Substitutions in a nanobody against SsrA-binding protein

The target is SsrA-binding protein from the Microgenomates group.

Target sequence: MTRVLSKTKPILNKKASFNYNLLDKFEAGIVLTGNEIKQVRAGKVSLTDSYVIVRDGEAFLINAYVAPYEKAAETSADPRQSRKLLLNKREVDFLIGKLAGSNLTIVPTRLYFRRNYAKIQIALAAGKKKYDKREAIKKREEQREAEKLLRRAKLEAQKQSTN

Starting nanobody, numbered sequentially along the chain: QVQLVESGGGMVQPGGSLRLSCAASGFTFSSYLMSWVRRAPGKGPEWVSDIDPGGGRTWYADSVKGRFTISRDNAKNTLYLQMNSLKPEDTALYYCARPPPGPQGGEFHWGQGTQVTVSS

The predicted pose of the binder on its target:
């Protein structure tokens, strides 16, 4: 029996390589509703300005846009709701370890289907240096240290949750 | 221009309650993960809680789990922190924050903070 559905093109995060130096990459599963799966297959999704956080030993995709499905009975679905990513424990522990004490983030690079399962490639990412922003926005040294310490505290809380 | 204005702080006795508010403007509030952070006297800042853009998921530091509740009203561009069973160690300047997506992808945006003092 021949498949009726055409193959879906991957959704790319085109700005990721412009904004970041991409490092280690991982394939994760992504938890989508049935309506969201239909919209992703239709290409009605954007990864622009999305990112991944790790909380309580789990990974979440933040700020990705999936257009509402117009035939849905429920109209309260948030198109930018957080979505759980499926990684094994070793991969989560590796991400936590790399993020500790560093200025790295996690960004999605592409969203695609493999054997009818939604998959997302994510990457550790280092920001590209931009001297203009640092000079134009004066910050007290104390505030910069505070922001750095906050990132470490969140990561340490995540490590405690994974144990 | 991003603005975050915290309010609702004050002085309370141990075991008391306060509700903090943060009025947000200058950005599409409903599209951003938001945070509460605090800074105790003589200490560095401490992350308290996060809430995702739609309000469907929340996260808390272990020190406040079960006592604090983060929430948001996207129609009013307002972030909240309900603080119950307050302890002297909760004494701090509390900030509403919009964290950046990454270390170089933007800046932390902070309010001026609202003082919470828990003492006899």

All structures and binding outcomes here are computer predictions, not measurements.

1. Does D to N at position 52, in CDR2, undermine the starting design's hold on the target? Result: Yes, predicted binding weakens, and the starting design remains the incumbent. The binder's D52 rests against target S82 and hydrogen-bonds to it, whereas the variant cannot be placed reliably. Asparagine is nearly the same size, which suggests that the charged carboxylate is the better partner for that serine.

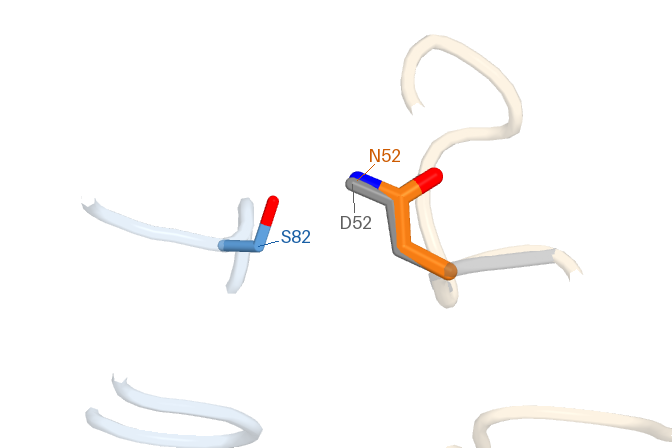
D to N at position 52 on the earlier design's pose, with the old side chain gray, the new one orange and target S82 blue. Dashes in these pictures mark polar contacts in a single prediction; the text goes by what most predictions agree on, which may be fewer bonds.

2. Assess whether S to N at position 31, in CDR1, damages binding. Result: It doesn't; predicted binding improves, and this variant becomes the incumbent. Serine only grazes target N63 and R80, while asparagine lies against R80 and hydrogen-bonds to it, probably helped by its longer reach. The binder's Q104 also gains hydrogen bonds to the target backbone at N103 and G127.

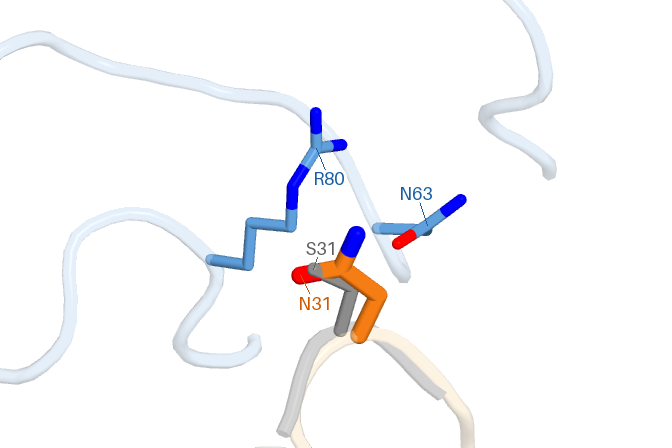
S to N at position 31, with target N63 and R80.

3. How does P to M at position 53, in CDR2, change affinity? Result: Predicted affinity is about the same, so the incumbent stays. Proline skims target I62, D78 and R80; methionine settles against I62 and N63. The binder's W47 gains contact with target R55, but its Q104 loses the new hydrogen bonds, so gains and losses may cancel.

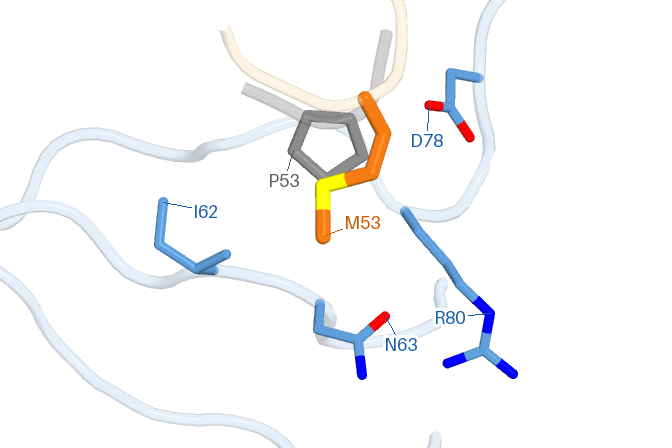
P to M at position 53, with target I62, N63, D78 and R80.

4. Does W to Q at position 59, in CDR2, undermine what the incumbent does well? Result: Yes, modelled binding is far weaker. Tryptophan covers target I53, R55 and F60, and no dependable binding arrangement emerges with glutamine. A smaller, polar side chain is probably a poor replacement for a broad ring on this largely hydrophobic strand surface.

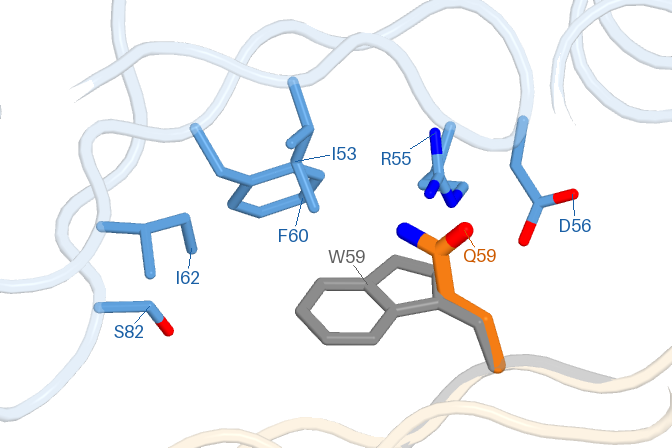
W to Q at position 59 on the earlier pose, with target I53, R55 and F60.

5. Assess whether combining D to N at position 52, W to Q at position 59 and G to L at position 105 damages binding. Result: It does; predicted binding suffers greatly. The complex becomes uncertain, and the first two substitutions each hurt alone. The binder's G105, in CDR3, has no consistent target contact, and the effect of leucine there cannot be separated out.

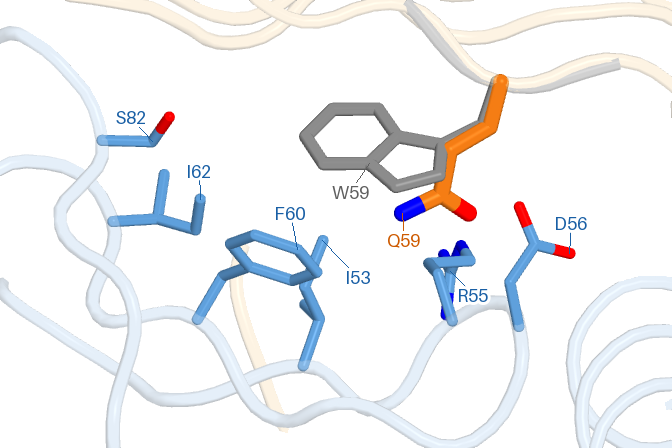
W to Q at position 59 from the combined variant, on the earlier pose, with target I53, R55, F60 and S82.

6. How do D to Y at position 50, R to I at position 57 and H to Y at position 109 together change affinity? Result: They are expected to lower it sharply. In the incumbent's CDR2, D50 forms salt bridges with target R55 and K154, while R57 leans on target F60 and hydrogen-bonds to S82. Its H109, in CDR3, makes no lasting contact. The variant has no reliable placement; losing the CDR2 interactions is a plausible cause, though no single substitution can be blamed.

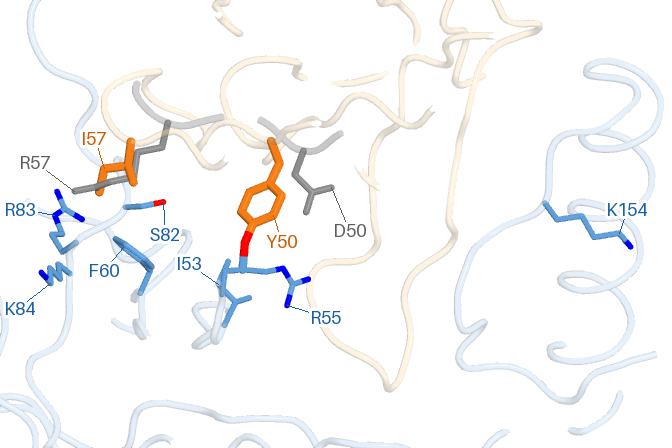
R to I at position 57 and D to Y at position 50, with target R55, F60, S82 and K154.

7. Does D to Y at position 52 undermine the incumbent? Result: Yes, predicted binding falls steeply. Aspartate hydrogen-bonds to both the backbone and side chain of target S82, and tyrosine leaves the binding geometry unresolved. Like asparagine it removes the charge, and its bulk probably also crowds a snug polar site.

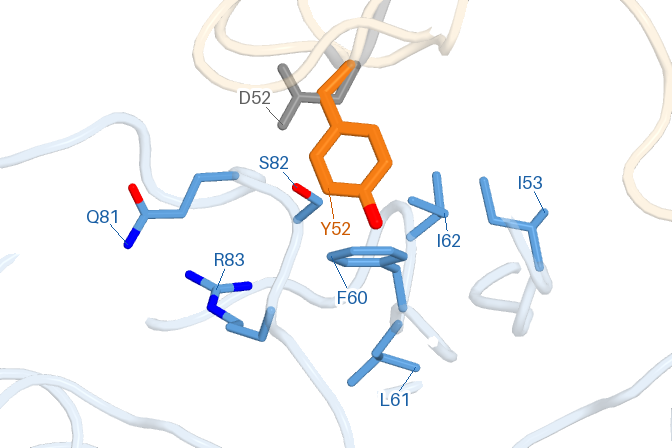
D to Y at position 52 on the earlier pose, with target F60, I62, Q81 and S82.

8. Assess whether D to N at position 50 damages binding. Result: It does; computed binding suffers. The variant is not docked with any certainty. Asparagine keeps roughly the shape of aspartate but cannot form its salt bridges with target R55 and K154, which points to charge as the useful feature.

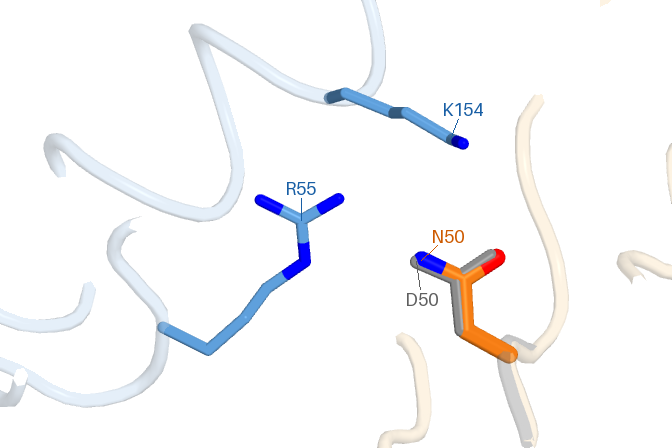
D to N at position 50 on the earlier pose, with target R55 and K154.

9. How does D to M at position 50 change affinity? Result: It is predicted to lower it greatly. No trustworthy complex emerges. Methionine offers target R55 and K154 neither a negative charge nor the polar amide of asparagine, which may explain the larger loss.

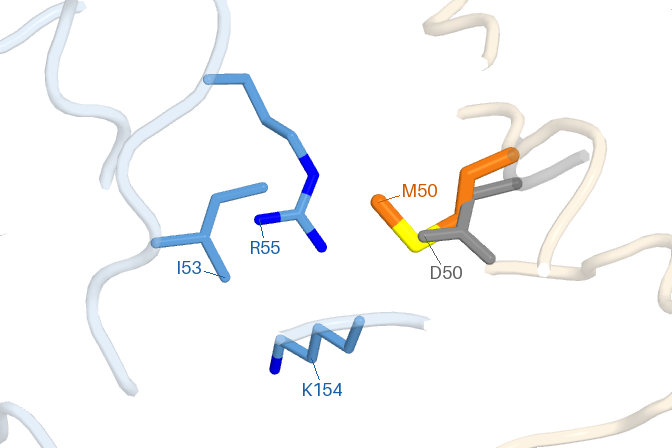
D to M at position 50, with target I53, R55 and K154.

10. Does R to E at position 57 undermine what the incumbent does well? Result: Yes, severely, according to the prediction. Arginine lies along target F60 and hydrogen-bonds to the backbone and side chain of S82. The variant's contacts are uncertain, but glutamate is shorter, oppositely charged and not a hydrogen-bond donor, so it probably fills neither role.

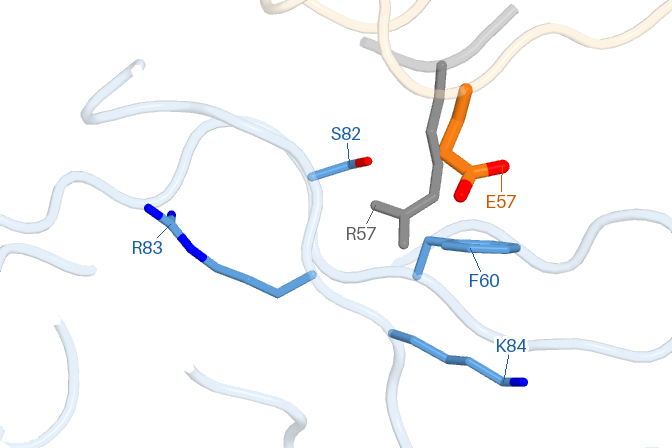
R to E at position 57, with target F60, S82, R83 and K84.

11. Assess whether P to V at position 53 damages binding. Result: It doesn't; modelled binding improves, and V53 joins N31 in a new incumbent. Where proline makes only glancing contact, valine nestles against target loop residues D78, R80 and Q81. The binder shifts: its D52 meets target Q81, its P103 meets target Y20, and its Q104 trades hydrogen bonds for contact with target N19. A compact, branched side chain may suit this loop better than methionine, which reaches toward target I62 and N63 instead.

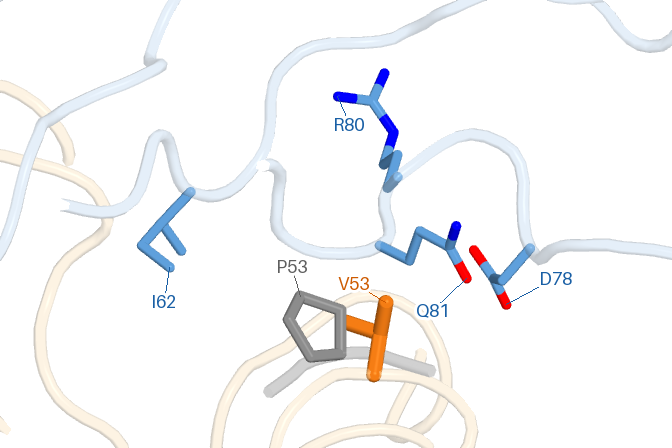
P to V at position 53, with target I62, D78, R80 and Q81.

12. How does D to R at position 50 change affinity? Result: It lowers predicted affinity by a wide margin. The incumbent's D50 still pairs with target R55, while the variant finds no convincing fit. Arginine likely turns that attraction into repulsion, consistent with the other losses at this position.

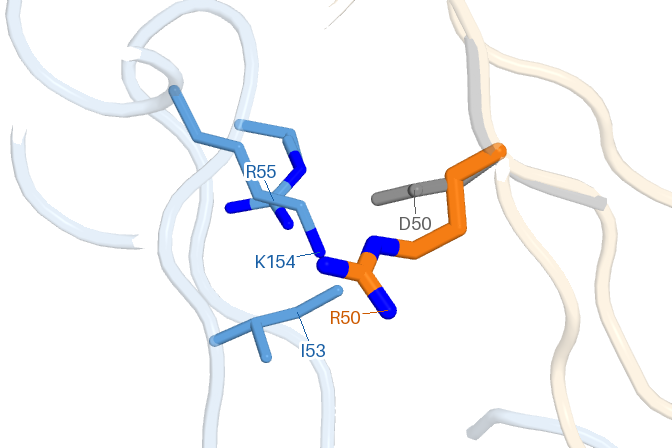
D to R at position 50 on the earlier pose, with target I53, R55 and K154.

13. Does F to K at position 108, in CDR3, undermine the incumbent's strengths? Result: No, it builds on them, with far better predicted binding, and the variant becomes the incumbent. Phenylalanine rests on target L150, whereas lysine just brushes target E142. The binder repositions, and its N31 gains packing against target R80. These contacts hardly explain so large a gain, though a positive charge may suit the target's acidic stretch from E141 to E147.

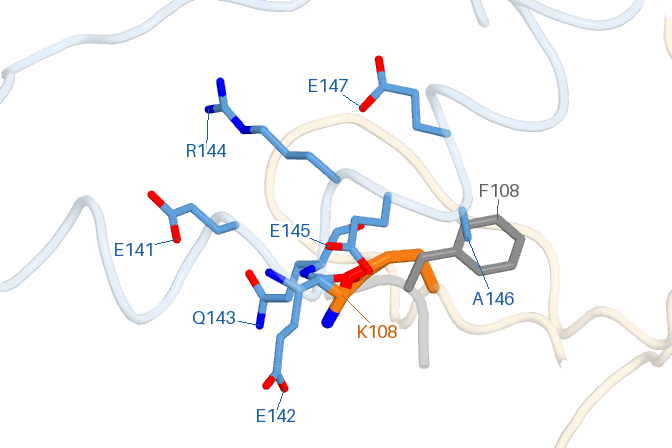
F to K at position 108, with target residues E141 to E147.

14. Assess whether K to Y at position 108 damages binding. Result: It does; predicted binding suffers, and lysine stays. In place of lysine's faint contact, tyrosine presses on target E147 and L150 and hydrogen-bonds through its backbone to Q143 and E147. The binder moves, bringing its framework V37 against target L150 and its P45 against target A146 and L149. The added contacts do not account for the loss, but both aromatic residues trail lysine, which fits a preference for positive charge.

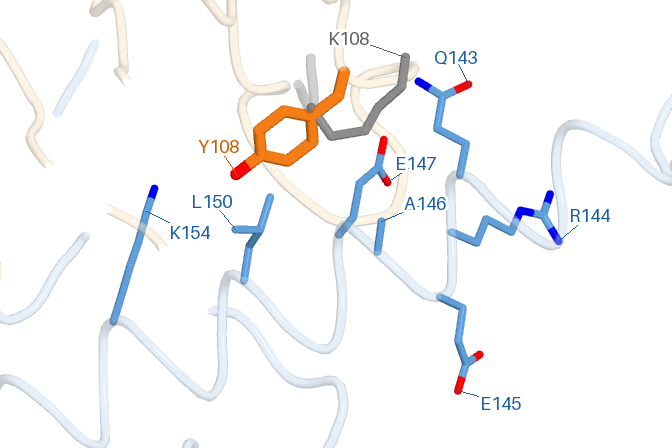
K to Y at position 108, with target Q143, E147 and L150.

15. How does P to T at position 99, in CDR3, change affinity? Result: It is expected to lower it, so proline stays. Threonine sits more fully against target Y51 than proline does, but the binder shifts and its V53 loses contact with target D78 and Q81. Proline's rigidity may help hold an orientation that preserves those contacts.

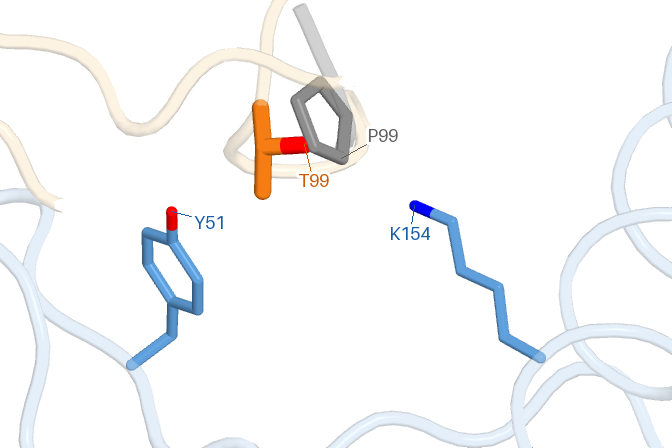
P to T at position 99, with the old binder laid onto the new pose beside target Y51 and K154.

16. Do P to G at position 100, P to L at position 103 and Q to Y at position 104 together undermine the incumbent? Result: No, they build on it; predicted binding improves, and all three are kept. Position 100 remains at the fringe of target Y51. As the binder shifts, its position 103 leaves target Y20 and G127 for target N103, and its position 104 leaves target N19 to lie against and hydrogen-bond to that same asparagine. Removing two prolines may let CDR3 rearrange, but the credit belongs to the set.

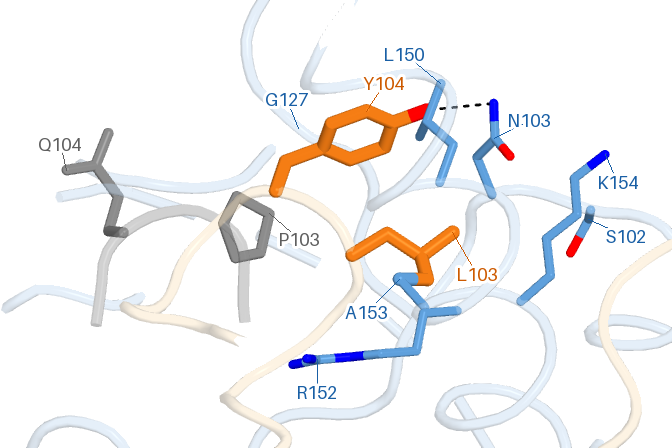
P to L at position 103 and Q to Y at position 104, with the old binder laid onto the new pose beside target S102, N103 and G127.

The incumbent after trial 16 is the best design overall, with far better predicted binding than the start. It carries N31, V53, G100, L103, Y104 and K108, and its interface is modelled with confidence.

Final sequence: QVQLVESGGGMVQPGGSLRLSCAASGFTFSNYLMSWVRRAPGKGPEWVSDIDVGGGRTWYADSVKGRFTISRDNAKNTLYLQMNSLKPEDTALYYCARPGPGLYGGEKHWGQGTQVTVSS

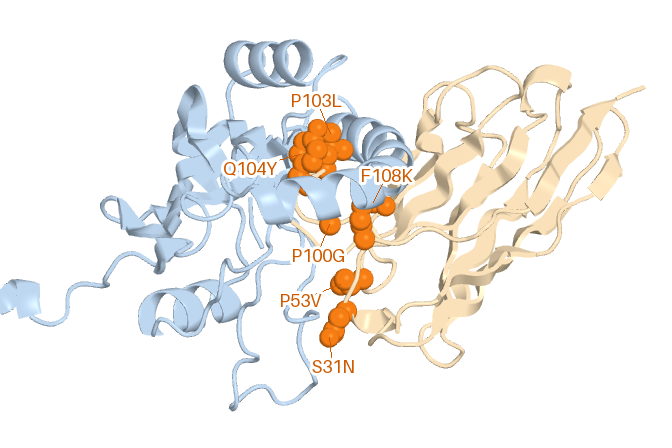
The final complex, with the target pale blue, the binder pale orange and side chains that differ from the start as orange spheres.

The predictions favor a binder anchored by CDR2: a negative D50 for target R55, D52 and R57 to hydrogen-bond with target S82, and a broad aromatic W59 over target R55 and F60. Around that core, they favor asparagine at position 31 for target R80 and compact valine at position 53 for target D78 and Q81. In CDR3 they favor proline at position 99, lysine at position 108, and G100, L103 and Y104 as a set, with the latter two meeting target N103.

They argue against removing the negative charge at position 50 or 52, reversing the charge at position 57, replacing the ring at position 59 with a smaller polar group, or placing an aromatic residue at position 108, even where it adds contacts.